# Fitting a nanobody to a protein from a freshwater metagenome

The starting design is a 112-residue nanobody that meets its target with all three CDR loops and part of its framework. The target is an unannotated protein from a freshwater metagenome, and the sequence here may be just one domain of it. Every structure and binding effect described below is computed, not measured.

Target sequence: MLRDDADALDQLAETEFAAHEPLSLEIARLEKLPKAIRTRVLRLAIYAAGAPTGSLGADHITPIEAFITDWSGQGPSDLPGGVRVSRISGRLSLSR

Starting nanobody: EVQLVESGGGLVQAGGSLRLSCVASGITVSNRIMAWYRQPPGNERDWVATIVGKGTIYADSVKGRFTVSRDNAKNTLYLQMNSLEPEDTATYYCWDLRYDIWGQGTLVTVSS

Backbone model:
Amino acid sequence: MLRDDADALDQLAETEFAAHEPLSLEIARLEKLPKAIRTRVLRLAIYAAGAPTGSLGADHITPIEAFITDWSGQGPSDLPGGVRVSRISGRLSLSR
Amino acid sequence: EVQLVESGGGLVQAGGSLRLSCVASGITVSNRIMAWYRQPPGNERDWVATIVGKGTIYADSVKGRFTVSRDNAKNTLYLQMNSLEPEDTATYYCWDLRYDIWGQGTLVTVSS
């Protein structure tokens, strides 16, 4: 995947995220996304909520993605910068 | 080359208002995820607010007092600060999420 492809994926994810409430993302909508777009949207939402730039690794994103793709009633996930993510009433809720 | 330039900082009395500007070049501000941060003297840079599409989210400490907006025609992001308090004294920075680009900052001093 070349830089032009990554730029295209980034732009698609930004467009998708802009269509959501930035602290309350609709799970049903996220579930239908390709994984490459979904993970980018998750990173965008967390950074937009004030997580320090560059602080998110796969070990942060994998539990959040499980709220969407492998839901079993898990508790909130705490992220860098004091950002907390949970699944409430079919939405992915972000708070600080 | 992507560049962000903040302006509009200055000395203001507590209870006053100030509007900061962030003029962008090399990107179009419309529909971008952009934010304001601030760095109080001797402290770390702290998140203030983020604009995403038409939505805006705010740190609890500024909610109700600060408003982020953008003017696509002028390619400019604004921070309207009302009911300023001495604790709002900081250098204010504009940030673009996609490129992780910061402006040089503009100093706001709120005196009692």

Residues are numbered consecutively along each chain, with no antibody numbering scheme.

In the starting model, the binder's Ile33 in CDR1 rests against Phe17 and Leu44, which belong to two target helices. In CDR2, Thr50 hydrogen-bonds to the backbone of the target's Ala48, while Val52 and Ile57 cover the target's Phe17, Pro22 and Leu23 between them. Framework residue Trp47 lies against the target's Ala49, Gly50 and Arg96, and framework Asp46 forms a salt bridge with that arginine.

From CDR3, Leu97 meets the target's Leu44 and Tyr47, and Asp100 meets its Thr53. The binder's Arg98 pairs with the target's Glu14 and hydrogen-bonds to the backbone of Asp7.

Each new design is made from the best one so far, called the parent sequence, and is compared with it. Edits always refer to binder residues.

## Positions in CDR3, CDR1 and CDR2

The first design changes aspartate 100 to asparagine, and the predicted effect is positive. Asp100 both touches the target's Thr53 and hydrogen-bonds to it, whereas Asn100 keeps only the touch. Losing a hydrogen bond does not explain a gain. One possibility is that a neutral side chain of the same shape is easier to shield from water than a charged one. The edit joins the parent sequence.

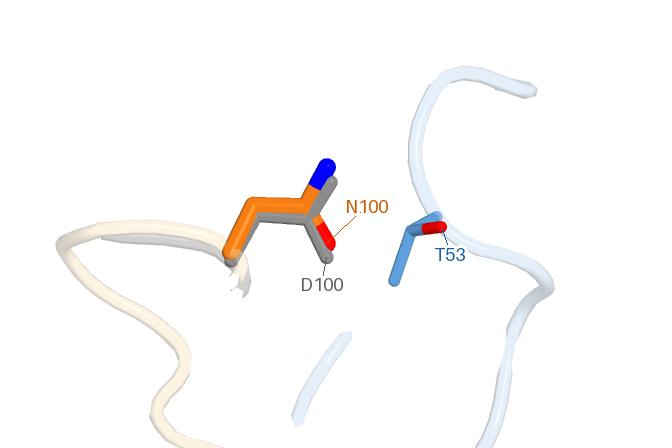
Aspartate 100 to asparagine beside the target's Thr53, with the old side chain in gray, the new one in orange and target residues in blue. Throughout, dashed lines are the polar contacts of just the one model drawn; only those that persist from model to model count as bonds in the text.

Changing isoleucine 33 to arginine has a strongly negative predicted effect. Ile33 sits against the target's Phe17 and Leu44, and with arginine there the complex has no reliable modelled arrangement. A long, charged side chain is probably a poor match for that oily surface. The parent sequence keeps isoleucine.

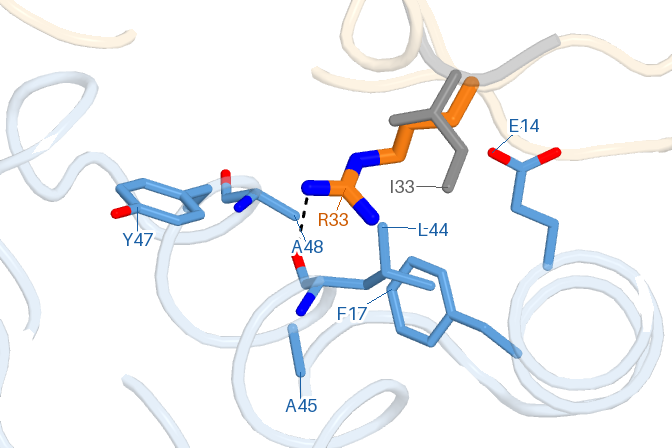
Isoleucine 33 to arginine, with target residues including Glu14, Phe17 and Leu44.

For valine 29 to isoleucine, the predicted effect is neutral. Neither side chain at this CDR1 position makes lasting contact with the target, so the extra carbon seems to have nothing to engage. The edit is not kept.

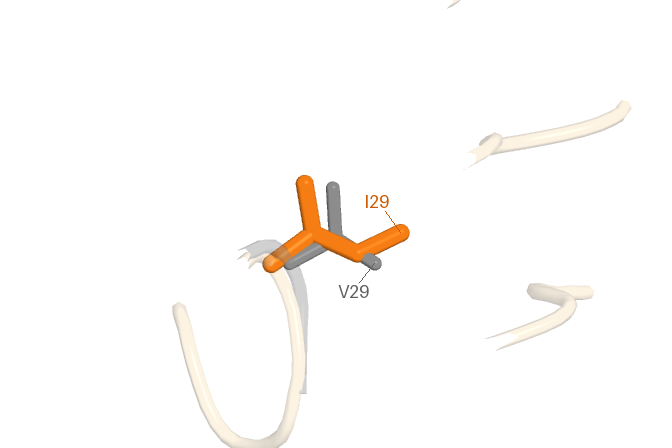
Valine 29 to isoleucine, with no target residue near enough to be drawn.

The next design takes isoleucine 57 to tryptophan, with a predicted effect that is large and negative. Ile57 lies against Pro22 and Leu23 in a target loop, and the tryptophan design cannot be placed on the target with confidence. Both residues are hydrophobic, so the likelier problem is shape: a broad, rigid ring may not fit where a branched chain does. Ile57 stays.

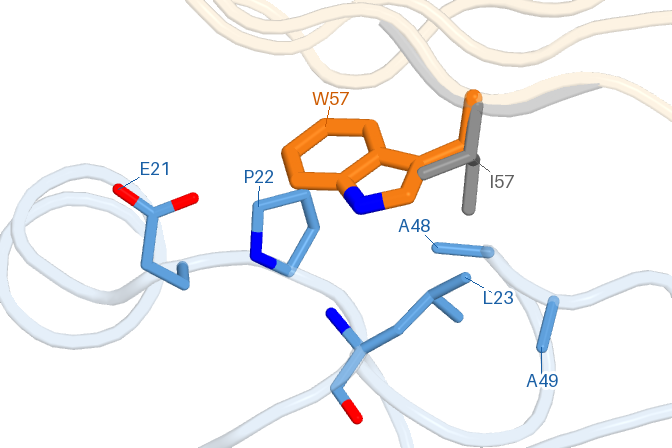
Isoleucine 57 to tryptophan, laid onto the parent's pose near the target's Pro22, Leu23 and Ala48.

Back in CDR1, isoleucine 33 to glutamine comes out strongly negative in the prediction. Gln33 hydrogen-bonds to the backbone of the target's Leu44 and touches Leu44 and Ala48, but it leaves Phe17. Elsewhere, the binder's Tyr37 gains a hydrogen bond to the backbone of target Ala51, Trp95 meets target Tyr47, and Trp102 takes over from Asn100 against target Thr53.

These new contacts do not rescue the design, and it is dropped. As with arginine, the result suggests that position 33 needs a nonpolar surface to set against the target's Phe17.

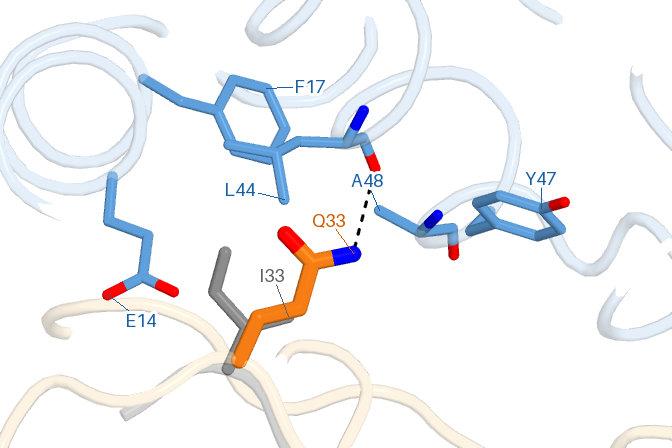
Isoleucine 33 to glutamine, with target residues including Phe17, Leu44 and Ala48.

When the edit is asparagine 100 to serine, the predicted effect is again sharply negative. The shorter serine only grazes the target's Thr53, which both asparagine and aspartate reach. Being uncharged is evidently not enough here, and length may matter too, though so small a change in contact hardly explains so large a loss. Asn100 remains.

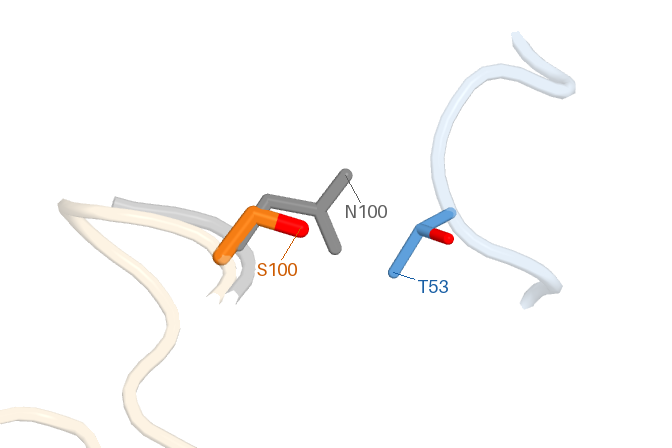
Asparagine 100 to serine beside the target's Thr53.

## CDR2 against Ala48 and Ala18

Threonine 50 to valine gives a strongly negative predicted effect. Thr50 nestles against the target's Ala48 and hydrogen-bonds to its backbone, while the valine design yields no dependable pose. Valine is nearly the same shape as threonine, with a methyl in place of the hydroxyl, so the comparison points to the hydrogen bond as the important feature. A backbone polar group covered by a binder generally needs a partner to replace the water it loses. The parent sequence is unchanged.

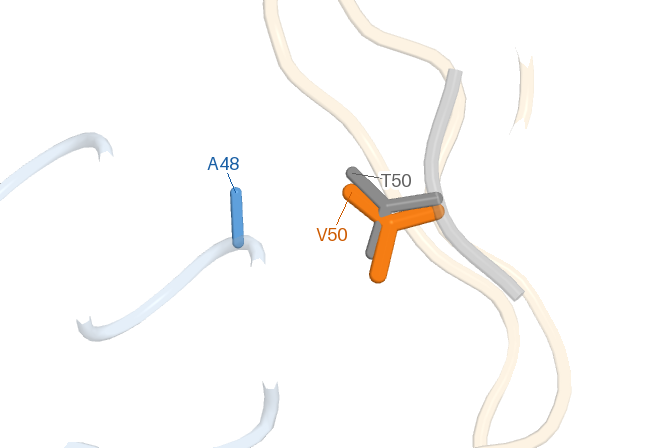
Threonine 50 to valine beside the target's Ala48.

Another design combines threonine 50 to tryptophan with glycine 53 to leucine, and the predicted effect is heavily negative. In the parent, Thr50 holds the target's Ala48 and the binder's Gly53 only brushes the target's Ala18. With both enlarged, no trustworthy complex emerges. Losing the threonine hydroxyl could be enough, given the valine result, but crowding at either site may contribute. Neither edit is kept.

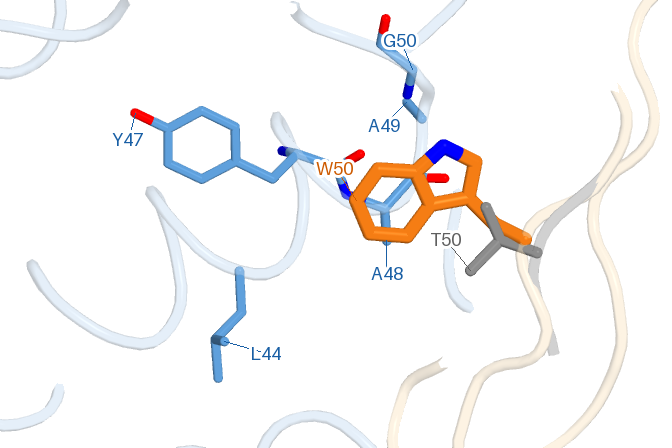
Threonine 50 to tryptophan, laid onto the parent's pose near target residues including Tyr47, Ala48 and Ala49.

With glycine 53 to alanine alone, the predicted effect is positive. The added methyl turns a glancing approach to the target's Ala18 into a real contact. Next door, the binder's Lys54 now lies against the target's Ala19 and hydrogen-bonds to its backbone, although Asn100 loses touch with target Thr53. Alanine plausibly fills a small gap, and by restricting the backbone more than glycine does, it may also steady the loop. This design becomes the parent sequence.

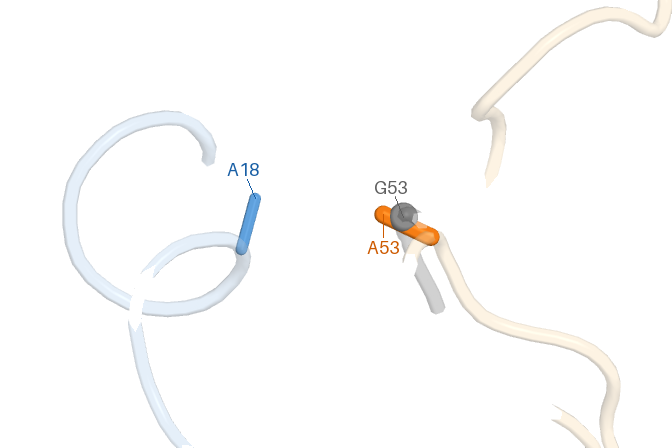
Glycine 53 to alanine beside the target's Ala18.

## CDR1 and CDR3 against the target's helices

Trimming isoleucine 33 to valine has a negative predicted effect. Val33 still touches the target's Phe17 but no longer reaches Leu44. The penalty is milder than for arginine or glutamine, as would be expected if the chemistry suits the site and the side chain is simply a little short. Isoleucine is retained.

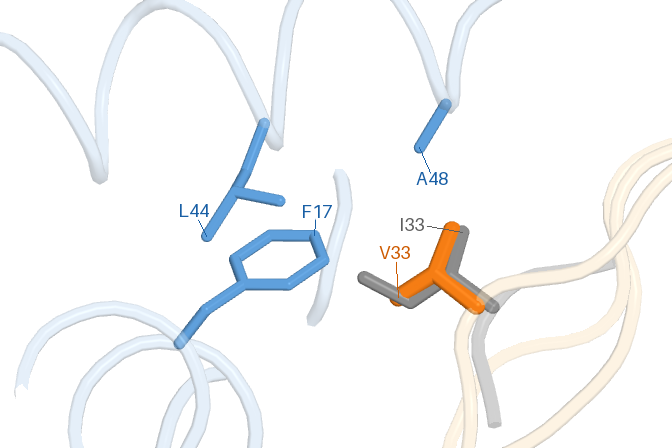
Isoleucine 33 to valine, with the target's Phe17, Leu44 and Ala48.

Two CDR3 edits come together next, tryptophan 95 to leucine and leucine 97 to tryptophan, and their predicted effect is negative. Trp95 rests on the target's Thr53 in the parent, and Leu95 scarcely reaches it. Position 97 gives up the target's Leu44 for Tyr47 and Thr53, while the binder's Lys54 picks up target His20. Moving the big ring may make for a poorer fit along the helix, but this design cannot separate the two edits. It is set aside.

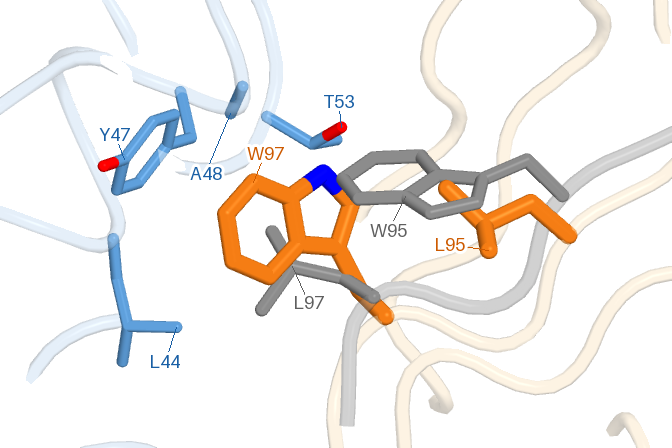
Leucine 97 to tryptophan and tryptophan 95 to leucine, with the target's Leu44, Tyr47, Ala48 and Thr53.

Isoleucine 33 to tyrosine is about neutral in its predicted effect. Tyr33 keeps the target's Phe17, trades Leu44 for Glu14, and hydrogen-bonds to the backbone of Glu14 and Ala18. The binder's Lys54 shifts its packing from target Ala19 to His20 and Glu21, forming a salt bridge with the glutamate, and Val52 loses target Phe17.

The gains and losses appear to cancel. Unlike arginine and glutamine, tyrosine offers Phe17 a broad nonpolar face, which may be why its polar tip is tolerated. The parent sequence still carries Ile33.

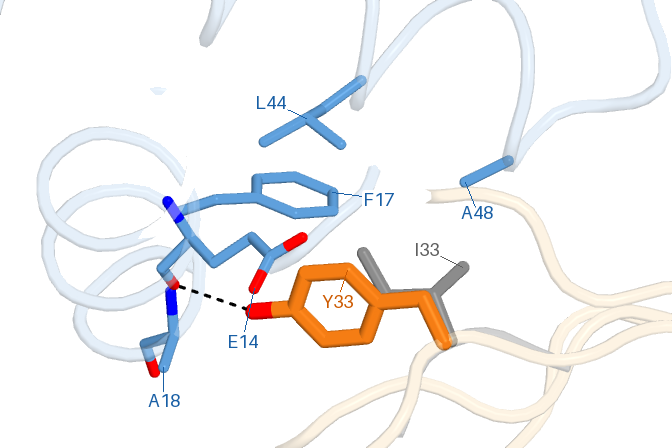
Isoleucine 33 to tyrosine, with target residues including Glu14, Phe17 and Ala18.

Pairing asparagine 31 to valine with tryptophan 95 to leucine produces a positive predicted effect. Position 31 has no stable contact with the target before or after, and Leu95 again all but lets go of target Thr53. The gains appear elsewhere: the binder's Arg32 forms a salt bridge with target Glu14, and Lys54 settles against target His20 and Glu21. Leu97 loses its contact with target Leu44.

The benefit therefore looks indirect, perhaps a shift in how the loops sit, and neither edit can take the credit alone. Since Leu95 can belong to an improved design, Trp97 becomes the likelier suspect in the earlier pair. Both Val31 and Leu95 enter the parent sequence.

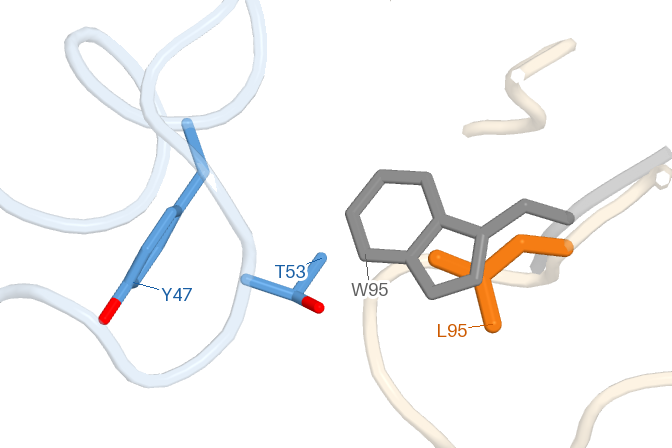
Tryptophan 95 to leucine, with the target's Tyr47 and Thr53.

The prediction for arginine 32 to tyrosine is negative. Uncharged tyrosine cannot keep the salt bridge to the target's Glu14 and only skims that residue. The binder's Leu97 also loses target Ala48, and Arg98 loses a hydrogen bond to target Gln11. A positive charge seems to suit this acidic helix, and the pairing may help hold nearby contacts in place. Arg32 stays.

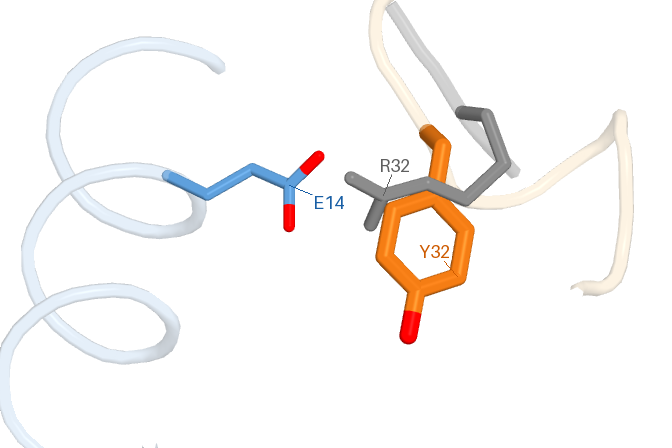
Arginine 32 to tyrosine beside the target's Glu14.

## CDR2 and the loop from His20 to Leu23

A design with threonine 28 to isoleucine and lysine 54 to glycine has a strongly negative predicted effect. Position 28 stays clear of the target with either residue. Lys54 lies along the target's Ala19, His20 and Glu21, with a hydrogen bond to the Ala19 backbone and a salt bridge to Glu21, and glycine keeps none of this.

Its neighbors slip too: Val52 leaves target Phe17, Ala53 leaves Ala18, and Ile57 leaves Pro22. In CDR3, Arg98 gains a contact with target Asp10 and Asn100 a hydrogen bond to target Thr53, without making up the difference. Removing the lysine is the probable cause, although it is not tested alone. Both edits are discarded.

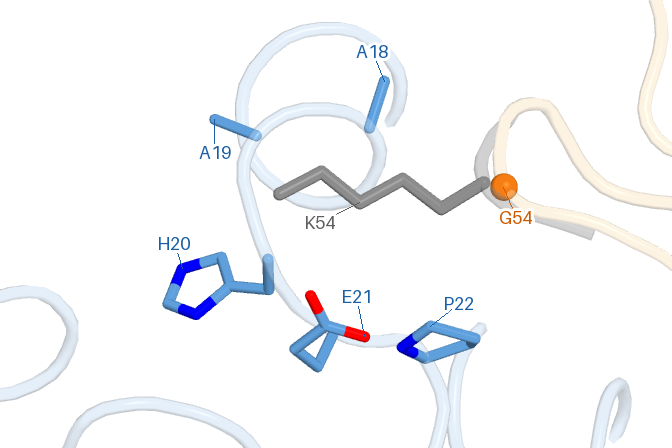
Lysine 54 to glycine, with the target's Ala18, Ala19, His20, Glu21 and Pro22.

For isoleucine 57 to histidine, the predicted effect is negative by a wide margin. In the parent, Ile57 fits among the target's Pro22, Leu23 and Ala48, and with histidine the placement of the binder becomes uncertain. Histidine is smaller and more polar than tryptophan, yet both fare badly, suggesting that this patch prefers an aliphatic chain to a flat ring. The edit is not carried forward.

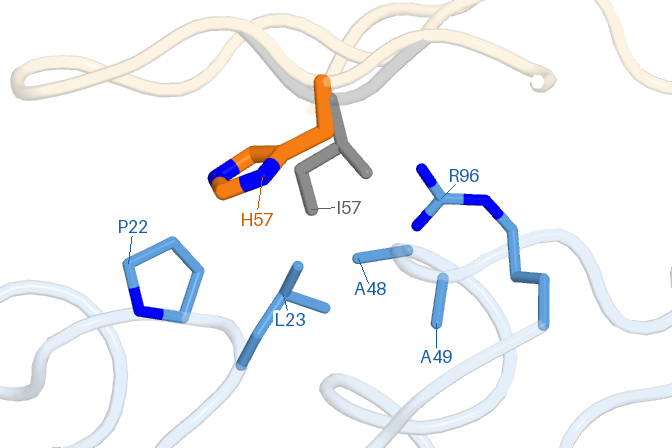
Isoleucine 57 to histidine, laid onto the parent's pose near target residues including Pro22, Leu23 and Ala48.

## The interface as a whole

The best design overall carries asparagine 31 to valine, glycine 53 to alanine, tryptophan 95 to leucine and aspartate 100 to asparagine. Its predicted binding is far better than that of the starting design, and its interface is modelled with confidence.

Final nanobody: EVQLVESGGGLVQAGGSLRLSCVASGITVSVRIMAWYRQPPGNERDWVATIVAKGTIYADSVKGRFTVSRDNAKNTLYLQMNSLEPEDTATYYCLDLRYNIWGQGTLVTVSS

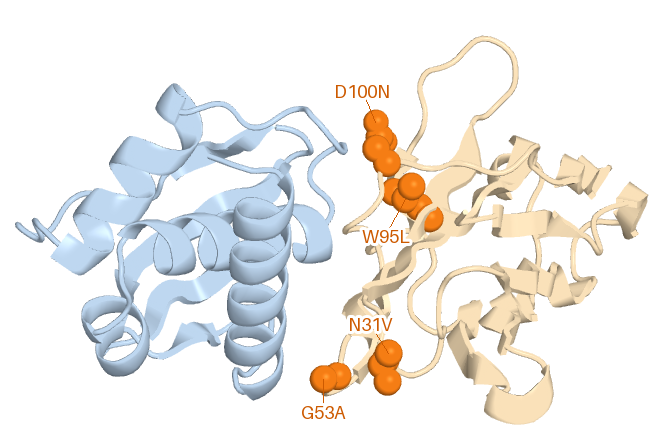
The whole final complex, with the target in pale blue, the binder in pale orange and the side chains that differ from the start as orange spheres.

The predictions favor a binder that covers the target's Phe17, Pro22, Leu23 and Ala48 with closely fitted nonpolar side chains. That means isoleucine at binder position 57, and isoleucine at 33 with tyrosine about equal, alongside Val52 and Leu97. Alanine at 53 suits the target's Ala18, and threonine at 50 supplies a hydroxyl for the Ala48 backbone. The framework's Tyr37 and Trp47 add contacts around the target's Ala49 to Thr53, though neither is varied here.

Around that center, the models favor positive charges facing acidic target residues: the binder's Arg32 and Arg98 at Glu14, and Lys54 at Glu21. Asparagine is preferred at binder position 100, even though it has no steady contact in the final model.

The predictions argue against arginine, glutamine or the shorter valine at binder position 33, aromatic rings at 57, serine at 100 and the loss of the hydroxyl at 50. They also discourage giving up the charge at 32 and, on the less certain evidence of paired edits, removing Lys54 or placing tryptophan at 97.